# Shaping a minibinder interface on a CENP-V/GFA domain protein

A surface of interspersed acids and bases poses an awkward chemical problem: a binder must replace the water around each polar group it covers while keeping like charges apart. This site, on a CENP-V/GFA domain-containing protein from a Rhodospirillaceae bacterium, spreads such groups mostly over loops and strands, among several nonpolar side chains.

The target sequence is: MLEMHSGGCFCGAVRYSTKGQPARSAVCHCRYCQLRTGTAFGISVYFSEDQVTFNNSVCDTFSYNTESGNTATLSRCITCGTTVSWRISIEALSDLVGIAGGTFDPPTFWYDLGREAFTRSKADFCQIVAPESYEDSPIYNPVKRDDGHLKGGI

The starting design, an 88-residue minibinder, is: PSSGEELPPEEIARRAAAKAEELKGKVRELLEAGVPAEEAKDRLILEVEPFVKELVPNNASKRSDIAHLLSKEVKKYIKEEEARLGGQ

Predicted structure:
């Protein structure tokens, strides 16, 4: 049997389940991830669509474009605001659903972390254990100014 | 995959390609035997997990990359075989 995991938002209105291992998993230090979480980095866990099932969940969406030309669309619980999942236009990820890695029910971090990205924006107090570490990205070529100038919408 | 040494990238690629061909044959066998497509998918993806663990024991990023590619191949082979059987 493929390994099954569940998770969701803070208030429980949004629930999901996953089947099998993620296609990718990363810590991302970019400013977009810092702003969406209000923390030093985001944890992105990507699955194929057929690996993820959402309950009849009520989310709103927030979309933005990056200076590198990618579009991200975040899904967040309309009740408690937790961002649970997203889609992003980066070619290598465009067929995948992103899950916020801290939203799984315990054992929350059951997945193996594959990489650390955008260390050019990493807070000095962070130290991430991952087999691969990238100053920007292994899967696309961001412009050097993309995330480094982001001041909440500016 | 013996103690501590990683295979060269070319050998990893060769073994992954050979596994993809093996999986293609198994897709055909399972669907022709009447196994539902979703069940066949899950059974074959489950075979991929120990294979990539043995192939790349020390790098979770490389393991998941290869596993994802092989899983996409399984899904592709299933769609192709369904079309072949339904188009006969």
């Amino acid at each position: 049997m493929l390994e099954m995991h569940s998770g969701g938002c803070f208030c429980g209105a949004v629930r999901y389940s996953t089947k099998g291992q993620p296609a990718r998993s990363a810590v991302c230090h970019c400013r977009y991830c810092q702003l969406r979480t209000g923390t030093a980095f985001g944890i992105s866990v990507y699955f194929s669509e057929d690996q993820v099932t959402f309950n009849n969940s009520v989310c709103d969406t927030f979309s933005y474009n990056t200076e590198s030309g990618n579009t991200a669309t975040l899904s967040r619980c309309i009740t408690c605001g937790t961002t649970v999942s997203w889609r992003i236009s980066i070619e290598a990820l465009s067929d995948l659903v992103g899950i916020a890695g801290g939203t799984f029910d315990p054992p929350t971090f059951w997945y193996d972390l594959g990489r650390e990205a955008f260390t050019r924006s990493k807070a000095d107090f962070c130290q991430i254990v991952a087999p691969e570490s990238y100053e920007d990205s292994p899967i696309y070529n961001p412009v050097k100014r993309d995330d480094g100038h982001l001041k909440g919408g500016i | 995959p013996s103690s501590g040494e990683e295979l060269p990238p070319e050998e990893i690629a060769r073994r992954a390609a050979a596994k993809a061909e093996e999986l293609k044959g198994k897709v055909r066998e399972l669907l022709e035997a009447g196994v539902p497509a979703e069940e066949a998918k899950d059974r074959l993806i489950l075979e991929v997990e120990p294979f990539v663990k043995e192939l790349v024991p020390n790098n979770a990023s490389k393991r998941s990359d290869i596993a994802h590619l092989l899983s996409k191949e399984v899904k592709k082979y299933i769609k192709e075989e369904e079309a072949r059987l339904g188009g006969q």

All structures and binding effects described here come from computation, not measurement. Each mutant is built on, and compared with, the current lead, meaning the best design so far. Changes are always in the binder.

## Helix 3 and the target's N-terminus

According to the prediction, R63M makes the binder far worse at holding the target. In the starting design, R63 on helix 3 forms a salt bridge with target D112. Methionine is long but uncharged, and the mutant cannot be placed on the target with confidence, which suggests that this charge pair helps to anchor the helix. The starting design remains the lead.

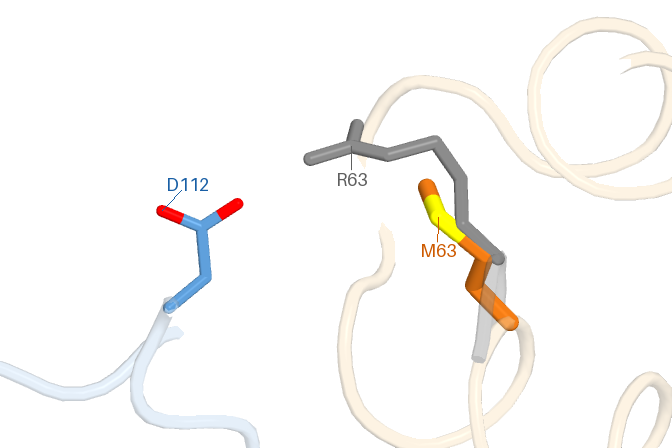
R63M is shown beside target D112, with the old side chain in gray, the new one in orange and the target in blue. Here and below, any dashes link polar atoms that lie close in one sampled model; the text goes by what most predictions agree on, which may be fewer bonds.

In the L46E+S61G mutant, predicted recognition of the target is far better. On helix 2, E46 lies against target M1 and L2 as the leucine did, and adds a hydrogen bond to the M1 backbone. On helix 3, S61 had touched target G114 and E132 and hydrogen-bonded to R115 and E132, whereas G61 makes a hydrogen bond from its backbone to R115. The new bond at the target's N-terminus may help, as may the removal of a side chain, but their shares cannot be separated. Both changes are carried forward in the new lead.

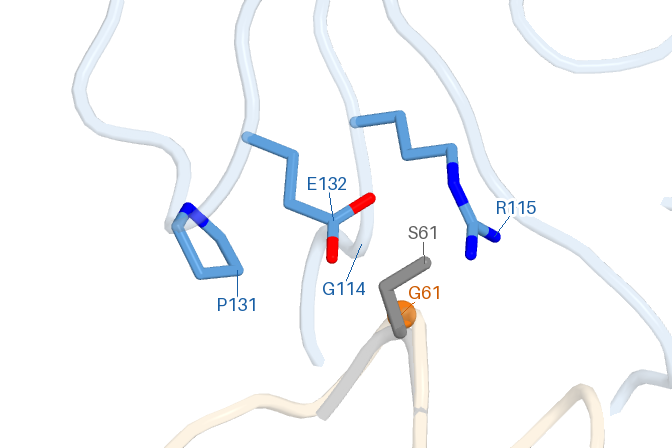
S61G is shown with target G114, R115, P131 and E132.

When H68Y is introduced into the current lead, modelled binding holds steady. H68 on helix 3 rests against target A23, and the larger tyrosine ring also reaches target L96. The extra nonpolar contact brings no evident benefit, so histidine stays.

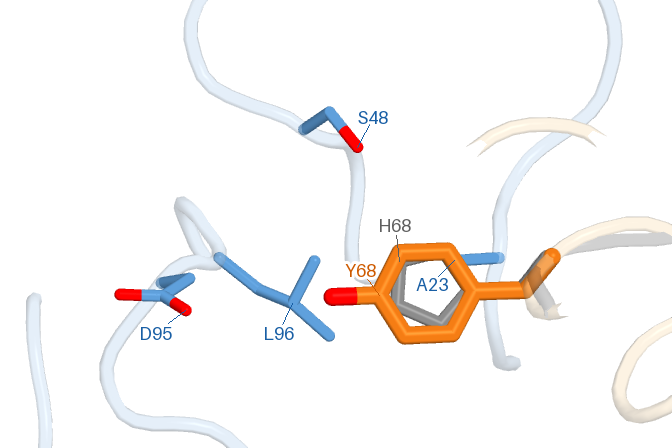
H68Y is shown with target A23, S48, D95 and L96.

I45L is predicted to leave the binder no better or worse at holding the target. Either isomer at this helix 2 position sits against target L2, so the contact appears to tolerate a modest difference in hydrocarbon shape. Binder E46 also gains a hydrogen bond to the L2 backbone, but the change is not kept.

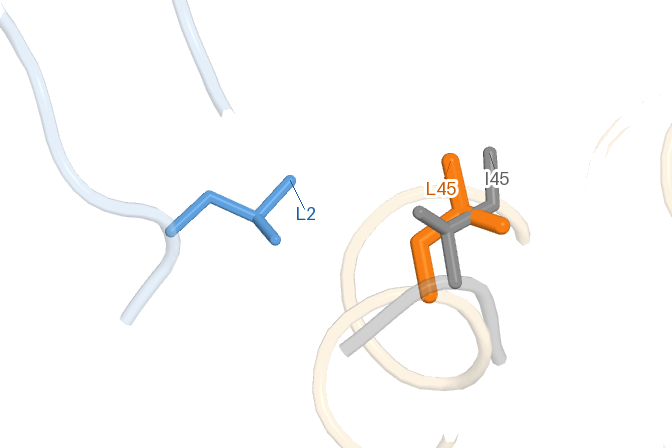
I45L is shown beside target L2.

## Charged side chains on helices 2 and 3

In the K75F mutant, computed recognition is far poorer. K75 on helix 3 forms a salt bridge with target D50, and with phenylalanine there the model finds no reliable binding arrangement. An uncharged ring is probably a poor partner for the carboxylate. The lead keeps K75.

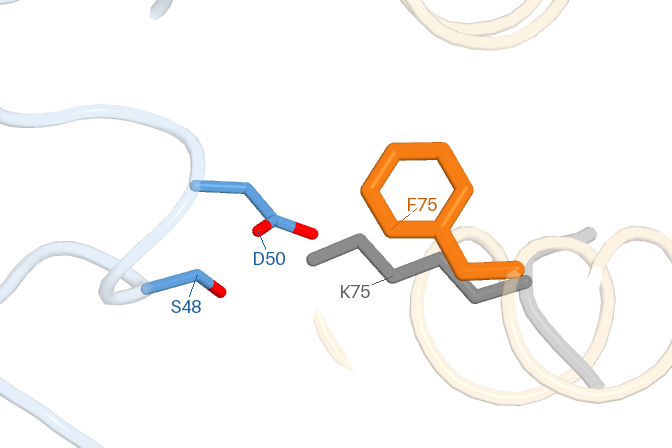
K75F is shown with target S48 and D50.

When E38V+D65I enters the current lead, predicted binding declines sharply. E38 on helix 2 only grazes target K19, whereas D65 on helix 3 forms salt bridges with target R24 and R115. With both acids replaced by branched hydrocarbons, the binder's placement becomes uncertain. Leaving the arginines without a partner is the likelier cause, although neither change is tested alone. Both are discarded.

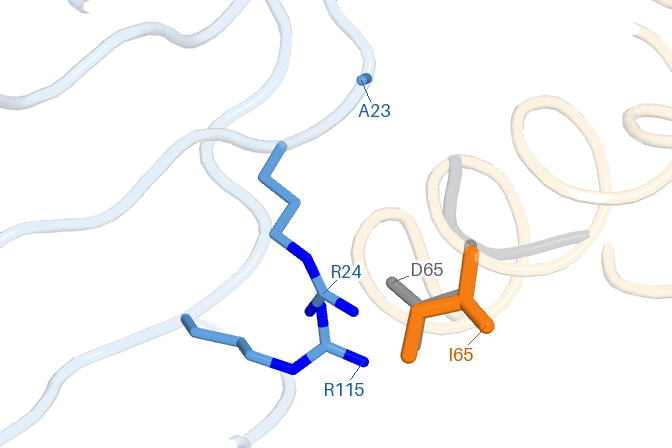
D65I is shown near target A23, R24 and R115, with the mutant laid onto the earlier design's pose.

By the prediction, E46Q leaves the binder's hold on the target about the same. Glutamine reproduces the glutamate's hydrogen bond to the backbone of target M1 and its packing against M1 and L2. The negative charge therefore seems dispensable here, given a polar group of similar reach. E46 is retained.

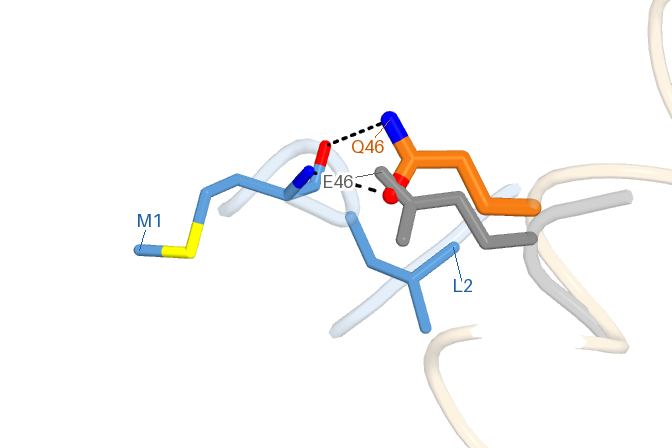
E46Q is shown with target M1 and L2.

The K75E mutant is expected to recognize the target far less well. The salt bridge to target D50 gives way to neighbouring carboxylates, which presumably repel each other, and a new hydrogen bond from binder E46 to the backbone of target L2 does not compensate. Together with K75F, this points to a preference for positive charge at position 75, where lysine stays.

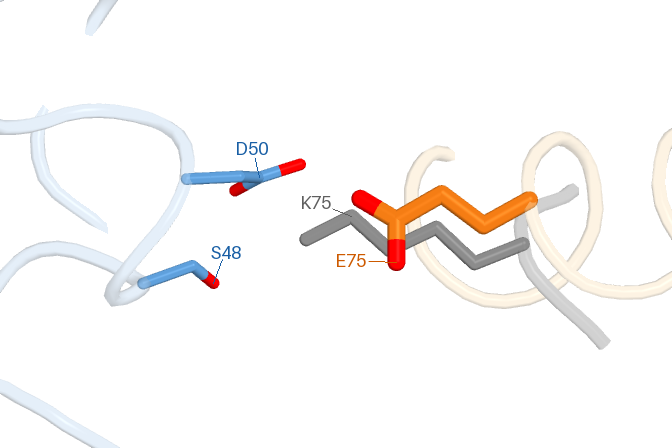
K75E is shown with target S48 and D50.

## The first turns of helix 3

With G61F in the current lead, modelled binding falls steeply. G61 comes close enough to hydrogen-bond to target R115 through its backbone, while the phenylalanine mutant yields no dependable complex. A bulky ring probably blocks that approach, a reading consistent with the earlier gain when serine gave way to glycine alongside L46E. Glycine is kept.

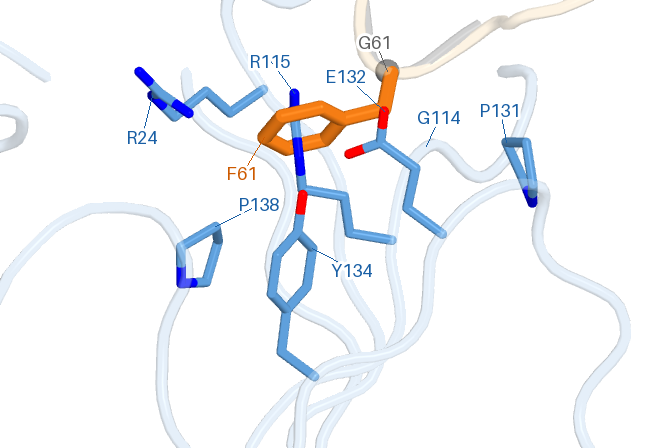
G61F is shown near target R24, G114, R115, P131 and E132, with the mutant laid onto the earlier design's pose.

According to the prediction, A67Y makes the binder better at holding the target. Alanine has no consistent contact here, but tyrosine lies against target Q21 and hydrogen-bonds to its backbone. Binder E49 also gains a hydrogen bond to Q21, although it now sits near the like charge of target E3. The ring seems to span a gap that a methyl group cannot, and A67Y joins L46E and S61G in the lead.

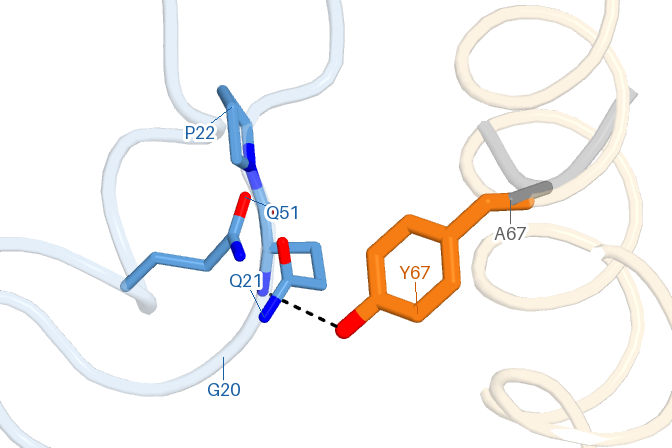
A67Y is shown with target G20, Q21, P22 and Q51.

In the A60M+S64M mutant, predicted recognition is much poorer. M60 keeps the alanine's contact with target D112 and adds P131. M64 presses against target R24, S25 and D112, but loses the serine's hydrogen bond to the backbone of target A23. Crowding, the lost bond or the covering of charges by nonpolar groups could each outweigh the added contact. Neither change is adopted.

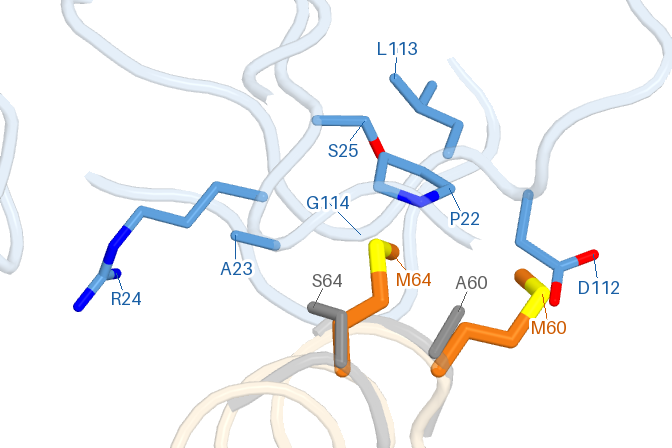
A60M+S64M is shown with target residues including A23, R24, S25 and D112.

## Helix 2, the connecting loop and helix 3

When D42P is introduced, computed binding declines. D42 on helix 2 touches target L2 and K19 and forms a salt bridge with the lysine, while proline keeps only the L2 contact. The salt bridge from binder E38 to K19 also disappears, as does the bond from binder S64 to target A23. Both the missing charge and proline's tendency to distort helices may contribute. The lead is unchanged.

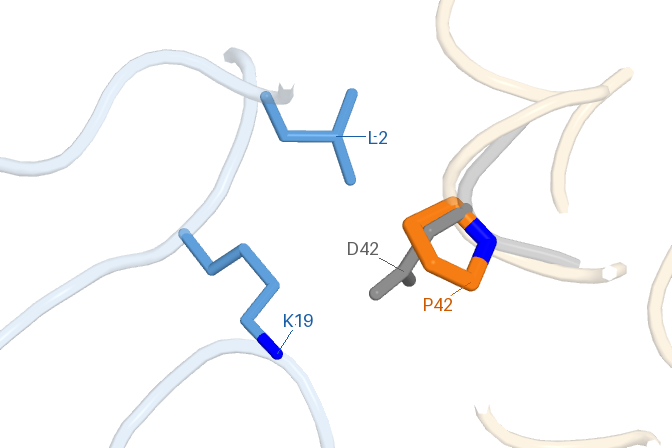
D42P is shown with target L2 and K19.

N59D+D65E is predicted to weaken the binder's hold. In the loop, D59 still touches target P131 and E132, but it exchanges the asparagine's hydrogen bond to E132 for a close approach of like charges. On helix 3, E65 keeps the aspartate's salt bridge to target R115 and adds one to R24, while neighbouring binder S64 loses its bond to target A23. Repulsion at position 59 is a plausible cause, though the longer acid at 65 may also unsettle the fit. The pair is dropped.

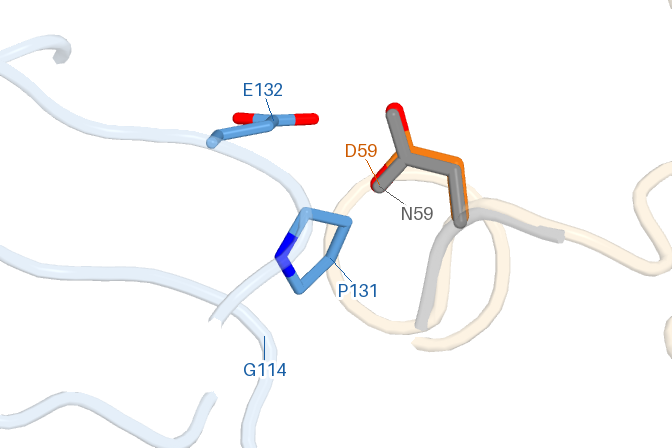
N59D is shown with target G114, P131 and E132.

In the E38Q+Y67L mutant, modelled recognition is intact. Position 38 trades a salt bridge with target K19 for a hydrogen bond to target D50, and L67 touches target Q21 without the tyrosine's backbone bond. Binder E49 shifts its hydrogen bond to the Q21 backbone and is no longer close to target E3. Binder K53 gains a salt bridge with target D112, while binder K75 loses its own with D50. These exchanges may roughly cancel, and they suggest that the K75 bridge can be spared in some settings. The lead keeps E38 and Y67.

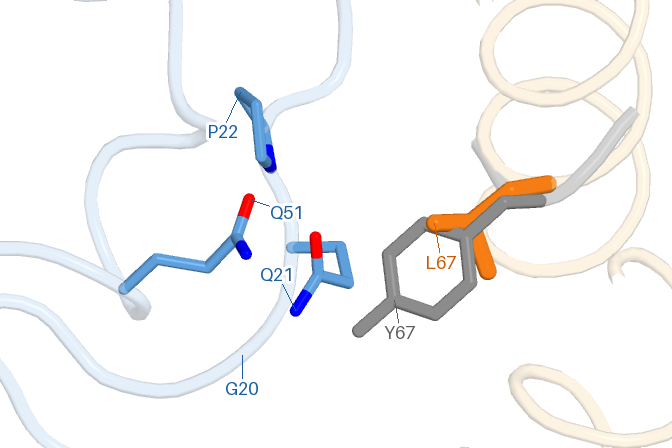
Y67L is shown with target G20, Q21, P22 and Q51.

When E49N+S64E is added to the current lead, predicted binding drops severely. In the lead, E49 on helix 2 touches and hydrogen-bonds to target Q21, and S64 bonds to the backbone of target A23. No trustworthy complex emerges for the mutant, so its contacts cannot explain the loss. Asparagine may be too short to reach Q21, or glutamate too large for position 64, as methionine may have been. Neither change is kept.

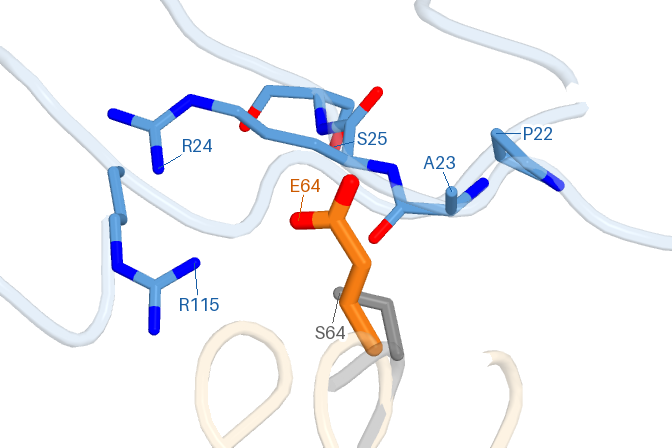
S64E is shown near target P22, A23, R24, S25 and R115, with the mutant laid onto the earlier design's pose.

## The interface as a whole

The best design overall carries L46E+S61G+A67Y. Its interface is modelled with confidence, and it is predicted to bind far better than the starting design.

Its sequence is: PSSGEELPPEEIARRAAAKAEELKGKVRELLEAGVPAEEAKDRLIEEVEPFVKELVPNNAGKRSDIYHLLSKEVKKYIKEEEARLGGQ

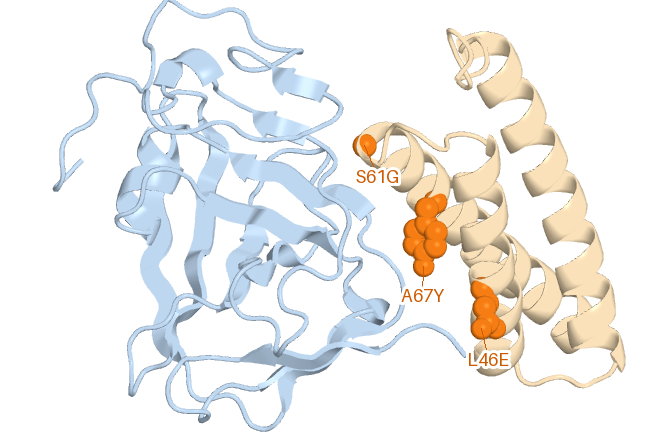
The final complex is shown with the target in pale blue, the binder in pale orange and the side chains that differ from the start as orange spheres.

The predictions favor a binder that answers the target's charges: R63 opposite target D112, K75 opposite target D50, D42 opposite target K19 and, on less direct evidence, an acid at 65 by target R24 and R115. They also favor reaching exposed backbone, with glutamate or glutamine at 46 for target M1 and tyrosine at 67 for target Q21, although leucine at 67 does about as well alongside E38Q. The nonpolar contacts allow some latitude, accepting isoleucine or leucine at 45 and histidine or tyrosine at 68.

At the start of helix 3, the predictions favor glycine at 61 and, judging from paired changes only, small residues at 60 and 64 and a neutral hydrogen-bond donor at 59 in the preceding loop. They argue against bulk in this stretch, proline at 42, acids at 75 and probably 59, and nonpolar replacements for the side chains that pair with the target's charges.